# Mutational analysis of a minibinder against a DUF1484 family protein

The target was a DUF1484 family protein from *Chromobacterium*. Its binding site was a largely hydrophobic helical surface interspersed with polar and charged residues.

Target sequence: MPPPACPHCAGQQSTPAAVPVMEQLHLCSQRLPAVAGDMTLLGELGQQLNHCYVELDTALLRGVMDMRAAHTGLLALITLLERRDEPLLFTSEDALALLEPIQQRLKQGLEHFNGVL

The starting binder had 73 residues and engaged this surface with two helices joined by a loop.

Starting sequence: NAEEEIAETLRKFFKKLAEIIENVLEALEELLEKTKDSDPPVQEIIEEQIEMVESLLEKVEEEEEEVEEEMEQ

Predicted starting complex, target first:
């Protein structure tokens, strides 16, 4: 009976988790000629490739959404700065409060991309 | 075949992703210029974001090239 080691490790392992999804995808694609004569291995490799593509598509889409949200926030802030009649002098506290939501969206997007790249 | 279609879709997606990241980078650089008279910590925060986004853009462009090279095989 397998012991419950951690909350997200309770199941079975079907793919290597130590390499990024794009690297797994490249390695699986390079194996195709070597397994072309074995329909069972070819089927298993095809399933692994499909899983990699689905995981990649999900992560890239989520990262793109975060990047577009951050971009919108940056443009809004730039527009605000352009409409002032007086120079804006940011203190560190004021700058952090205005930049923090944008910075969090960038960080979220980076986390999604770094999880697959 | 389906594998080639997925690879072409990924190539197009990475190209679009690079464009979006470049837009974010351009906005960050414009913000850096517009805040040049602000306290140094403001400049440092924006510069740190620029470095992170530049690093991501390089990774995305490298993957775009790698996917394109694999399609030629």

All structures were predicted, and binding outcomes were computed from them rather than measured. Each design was made from, and compared with, the best binder so far, termed the reference.

## 1. Positions 6, 59 and 66

The variant combining isoleucine 6 to valine, lysine 59 to tyrosine and glutamate 66 to threonine was expected to bind far more weakly than the starting reference. Val6 lost contact with target Tyr53, and Thr66 only grazed target His26. Tyr59 exchanged a hydrogen bond to target Asn114 for one to the Leu117 backbone. No single mutation could be blamed.

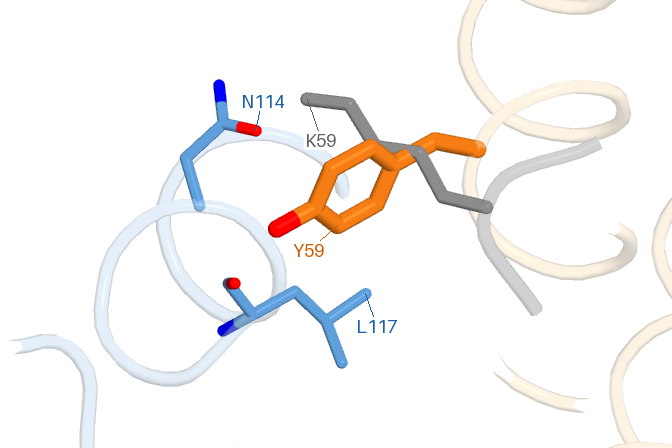
Lysine 59 to tyrosine, with the old side chain gray, the new one orange, and target Asn114 and Leu117 blue. These views use one predicted model apiece and draw its polar contacts as dashes; the discussion ignores those that don't recur across predictions.

## 2. Position 34

Lysine 34 to leucine made for a better predicted binder. Near the end of helix 1, leucine still lay against target Ile78 and Glu82 but gave up the salt bridge to Glu82. Nearby, binder Asp39, Pro41 and Ile45 gained contacts with target Ser92, Leu96 and Leu99. Packing apparently mattered more here than the charge pair. This design became the reference.

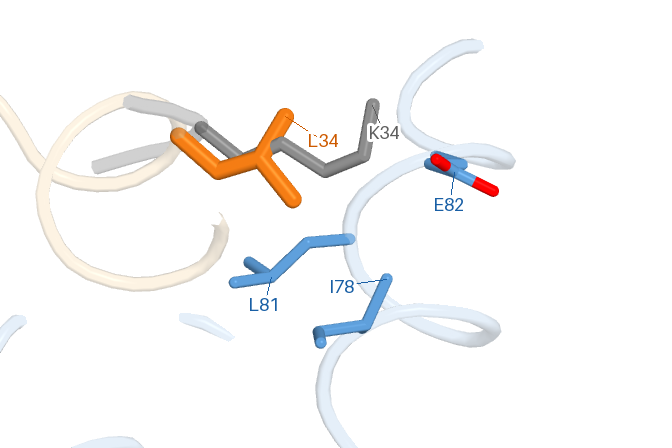
Lysine 34 to leucine, with target Ile78, Leu81 and Glu82.

## 3. Positions 21, 42 and 45

The variant with isoleucine 21 to tyrosine, valine 42 to alanine and isoleucine 45 to methionine showed greatly reduced binding in the prediction. Position 21, previously without a stable target contact, now met target Met67, Leu110 and Phe113. On helix 2, Ala42 largely withdrew from target Ser92, Ala95 and Leu96, while Met45 kept most of isoleucine's partners. The reference was retained.

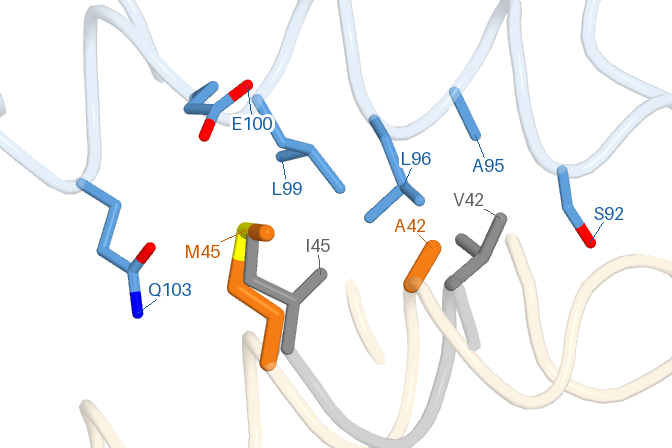
Isoleucine 45 to methionine and valine 42 to alanine, with target Ala95, Leu96, Leu99 and Gln103.

## 4. Position 21

According to the prediction, isoleucine 21 to tyrosine alone made the binder far worse at holding the target. Tyr21 reached from helix 1 to target Met67, and the binder shifted, separating its Phe14 from target Met22 and its Asp39 from target Ser92. The ring was probably too bulky for the original fit, and it was not kept.

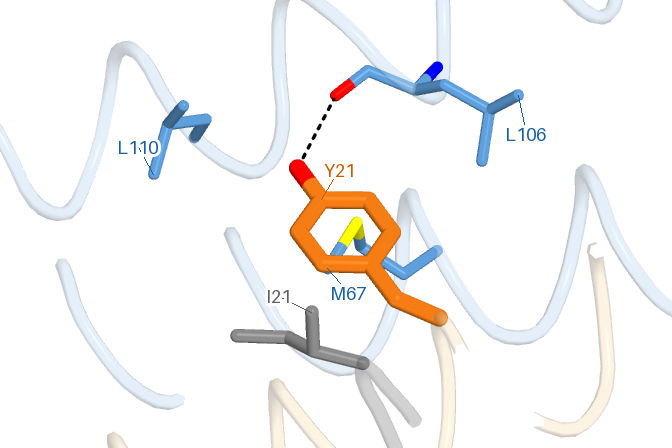
Isoleucine 21 to tyrosine, with target Met67, Leu106 and Leu110.

## 5. Positions 23, 42 and 70

Asparagine 23 to alanine, valine 42 to alanine and glutamate 70 to glutamine gave a worse predicted binder, which was dropped. Ala23 still touched target His71, and Gln70 kept the hydrogen bond to target His26. Ala42 again lost valine's packing around target Leu96, making this smaller side chain a plausible but unproven cause.

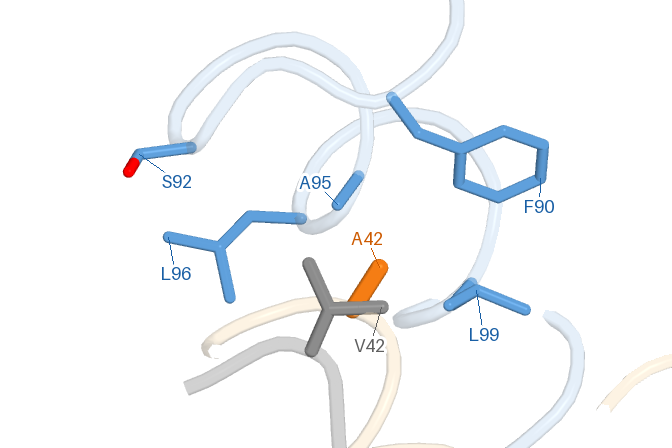
Valine 42 to alanine, with target Ser92, Ala95, Leu96 and Leu99.

## 6. Positions 3, 27 and 38

The variant combining glutamate 3 to tryptophan, alanine 27 to phenylalanine and serine 38 to asparagine was expected to bind more weakly than the reference. On helix 1, Trp3 added target Leu25 and Ser29, and Phe27 added target His71, Leu75 and Ile78. Asn38 remained peripheral. Binder Pro41 and Ile45 lost contacts, suggesting that the extra bulk unsettled helix 2. None was kept.

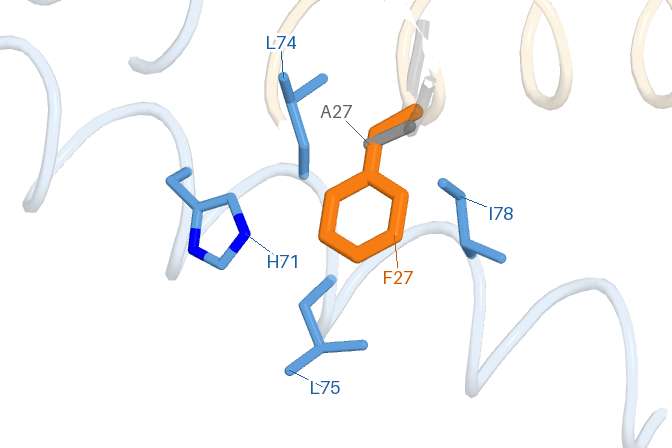
Alanine 27 to phenylalanine, with target His71, Leu74, Leu75 and Ile78.

## 7. Position 66

Glutamate 66 to lysine made for essentially unchanged predicted binding. Late in helix 2, either side chain rested against target His26, so charge seemed unimportant at this position. The reference kept glutamate.

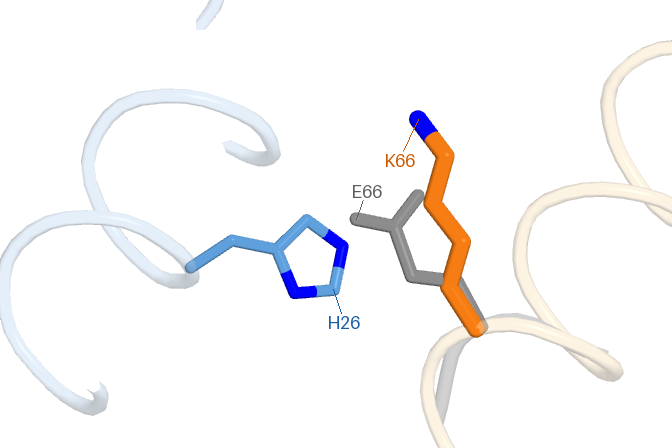
Glutamate 66 to lysine, with target His26.

## 8. Positions 16, 34 and 66

The variant with lysine 16 to arginine, leucine 34 to phenylalanine and glutamate 66 to alanine showed about the same computed binding and was not adopted. Arg16 made no lasting contact, and Ala66 only brushed target His26. Phe34 retained target Ile78 and Glu82 and added Leu81, suggesting room for a larger hydrophobic group.

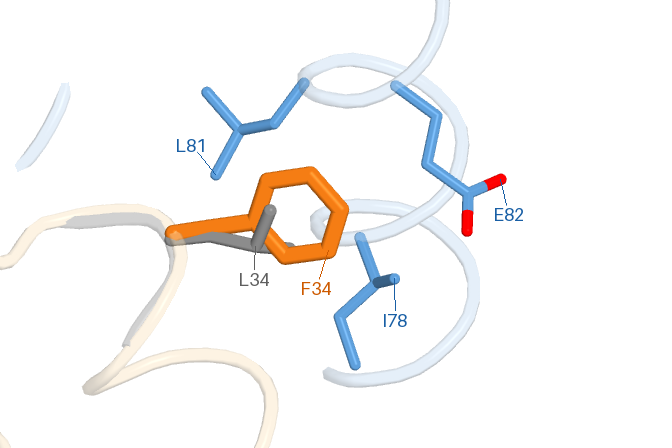
Leucine 34 to phenylalanine, with target Ile78, Leu81 and Glu82.

## 9. Positions 31, 34 and 70

In the prediction, leucine 31 to threonine, leucine 34 to valine and glutamate 70 to lysine left the binder much less able to hold the target. The short, polar Thr31 touched target Leu74 instead of Leu77 and Ile78, probably a poor match for this hydrophobic patch. Val34 preserved leucine's contacts, but Lys70 lost the hydrogen bond to target His26. These effects were not separated, and the reference stood.

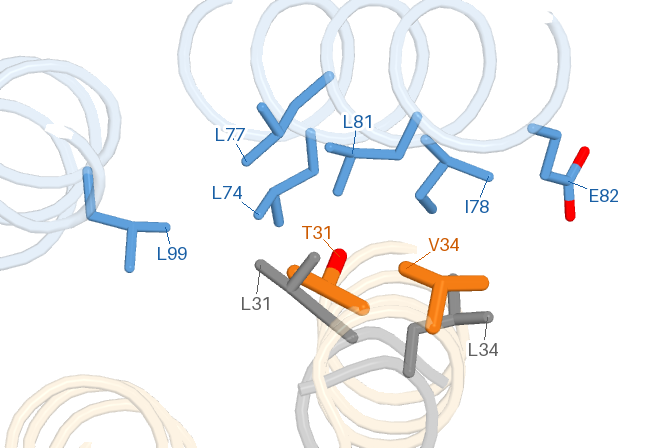
Leucine 31 to threonine and leucine 34 to valine, with target Leu74, Leu77, Ile78, Leu81 and Glu82.

## 10. Position 63

Glutamate 63 to leucine gave no clear change in predicted binding and was not kept. This helix 2 residue stayed against target Met22, lost its hydrogen bond to target His26 and reached target Leu117. The added hydrophobic contact may have offset the polar loss.

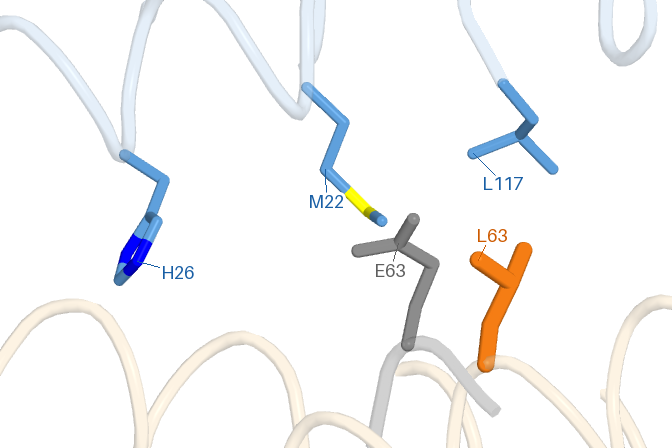
Glutamate 63 to leucine, with target Met22, His26 and Leu117.

## 11. Position 66

The glutamate 66 to threonine variant was expected to bind on par with the reference, which was retained. Threonine maintained the contact with target His26. This tolerance suggested that the loss in design 1 involved its other mutations.

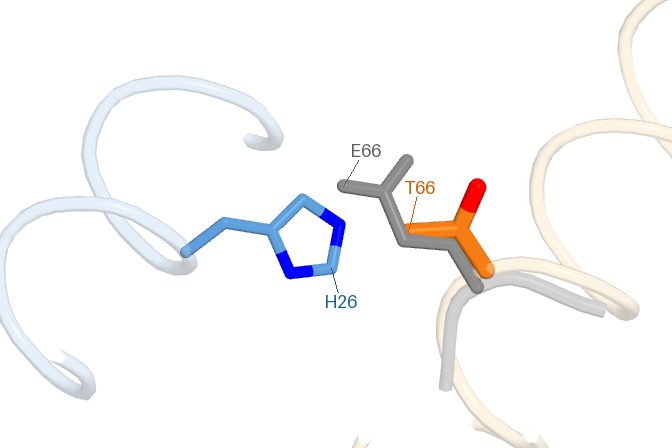
Glutamate 66 to threonine, with target His26.

## 12. Positions 10, 17 and 38

Leucine 10 to arginine, leucine 17 to valine and serine 38 to lysine made for a better predicted binder. Where Leu10 on helix 1 had touched target Met22, the longer arginine also spanned Leu25 and His26 and hydrogen-bonded to the histidine. Val17 stayed against target Phe113, and Lys38 in the loop made only glancing contacts. Binder Ile6 gained target Leu25, Ser29 and Leu49. All three mutations entered the new reference.

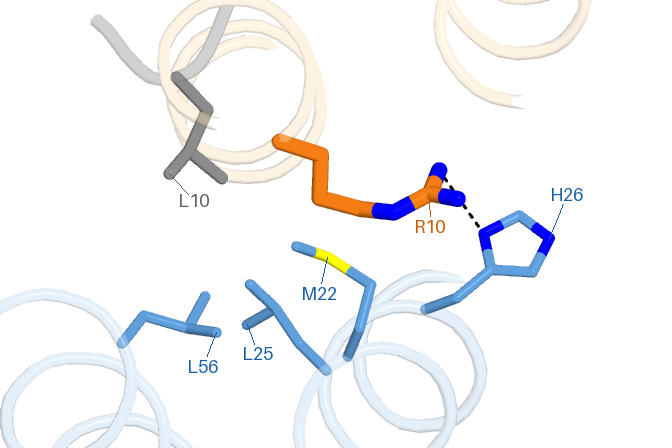
Leucine 10 to arginine, with target Met22, Leu25, His26 and Leu56.

## 13. Positions 20, 30 and 34

The variant with isoleucine 20 to tryptophan, glutamate 30 to arginine and leucine 34 to arginine showed roughly unchanged modelled binding. Along helix 1, Trp20 traded target Phe113 for Val64. Both arginines formed salt bridges with target Glu82, which had faced the like charge of binder Glu30, but Arg34 lost target Ile78. Gains and losses may have cancelled, and the reference stood.

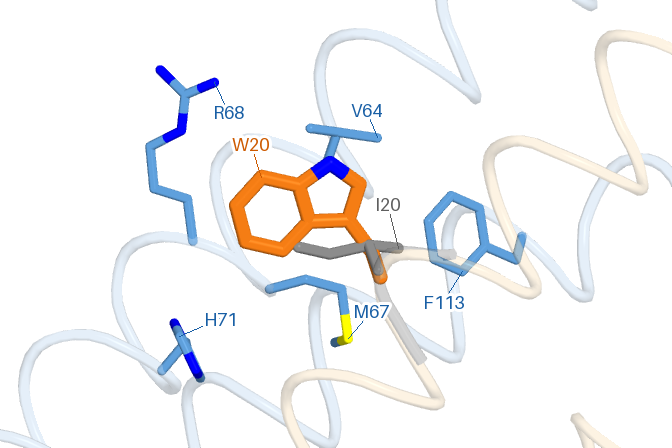
Isoleucine 20 to tryptophan, with target Val64, Met67, Arg68 and Phe113.

## 14. Positions 13, 46 and 70

According to the prediction, phenylalanine 13 to methionine, isoleucine 46 to leucine and glutamate 70 to glutamine weakened the binder's hold. The Phe13 ring on helix 1 had contacted target Met22, Leu56, Leu60, Val116 and Leu117, whereas methionine reached only Leu60. Gln70 lost target His26. Closer packing of Leu46 against target Leu99 apparently did not compensate, and the design was dropped.

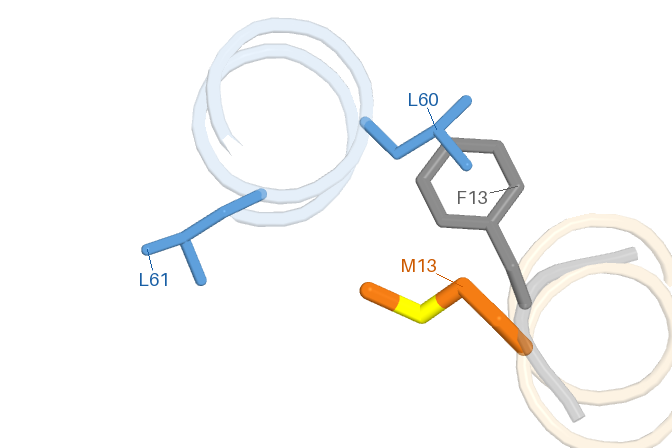
Phenylalanine 13 to methionine, with the old binder overlaid on the new pose beside target Leu60 and Leu61.

## 15. Position 10

Reverting arginine 10 to leucine gave a worse predicted binder. Leucine touched target Met22 and Leu25 but neither reached nor hydrogen-bonded to His26. This isolated a contribution from Arg10, probably because its long chain provides packing and ends in a hydrogen-bond donor. Arginine was retained.

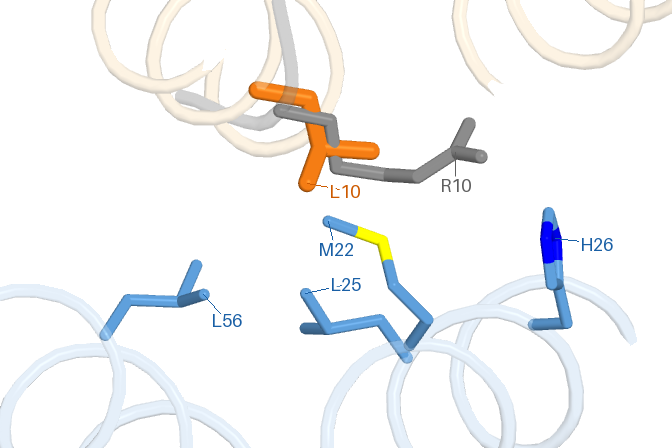
Arginine 10 to leucine, with target Met22, Leu25, His26 and Leu56.

## 16. Positions 6, 39 and 48

The variant combining isoleucine 6 to valine, aspartate 39 to alanine and glutamate 48 to aspartate was expected to bind about as well as the reference, which stayed in place. Val6 lost target Leu49, and position 48 contributed little contact in either form. In the loop, Ala39 gave up a salt bridge to target Arg84 and a hydrogen bond to target Ser92, suggesting that both were dispensable.

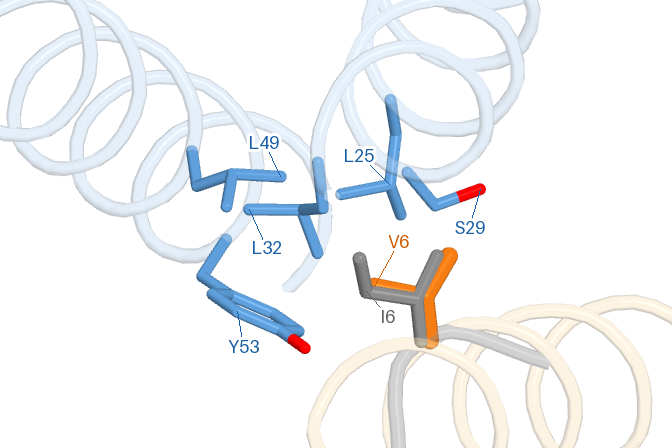
Isoleucine 6 to valine, with target Leu25, Ser29 and Leu49.

## 17. Positions 6, 38 and 39

Isoleucine 6 to valine, lysine 38 to serine and aspartate 39 to serine made for little change in predicted binding and were not adopted. Val6 again kept target Leu25 and Ser29, and Ser38 remained marginal. Ser39 hydrogen-bonded to target Ser92 without the salt bridge to Arg84, consistent with a tolerant loop.

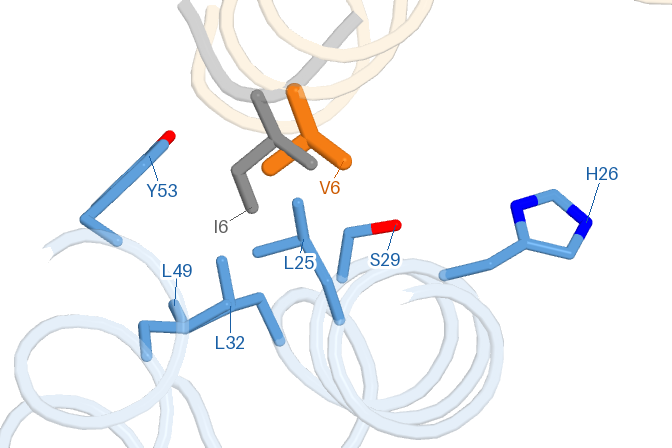
Isoleucine 6 to valine, with target Leu25, His26, Ser29 and Leu49.

## Final design and target preferences

Design 12 was the best overall, with a confidently modelled interface and far better predicted binding than the start. It carried leucine 10 to arginine, leucine 17 to valine, lysine 34 to leucine and serine 38 to lysine.

Final sequence: NAEEEIAETRRKFFKKVAEIIENVLEALEELLELTKDKDPPVQEIIEEQIEMVESLLEKVEEEEEEVEEEMEQ

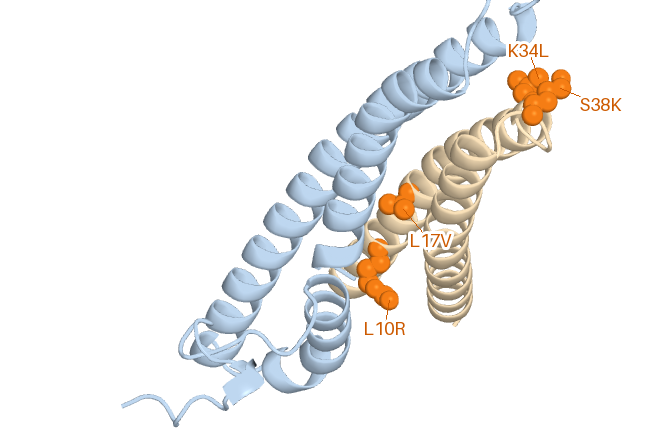
The final complex, with the target pale blue, the binder pale orange and side chains differing from the start as orange spheres.

The predictions favored a closely fitted hydrophobic face with selected polar contacts. The clearest preferences were arginine at binder position 10, reaching target His26, and leucine over lysine at 34, beside target Ile78 and Leu81. Combined mutations suggested, less firmly, keeping an aromatic ring at 13 near target Met22 and Leu60, leucine at 31 against target Leu77 and Ile78, and valine at 42 against target Leu96. Binder Glu70 also hydrogen-bonded to target His26, although its contribution was never isolated.

Binder positions 63 and 66 tolerated the substitutions tried, as apparently did 39, and extra salt bridges to target Glu82 brought no evident gain. The predictions argued against tyrosine at 21 and, more tentatively, against large aromatics at 3 and 27 together or smaller side chains at 13, 31 and 42.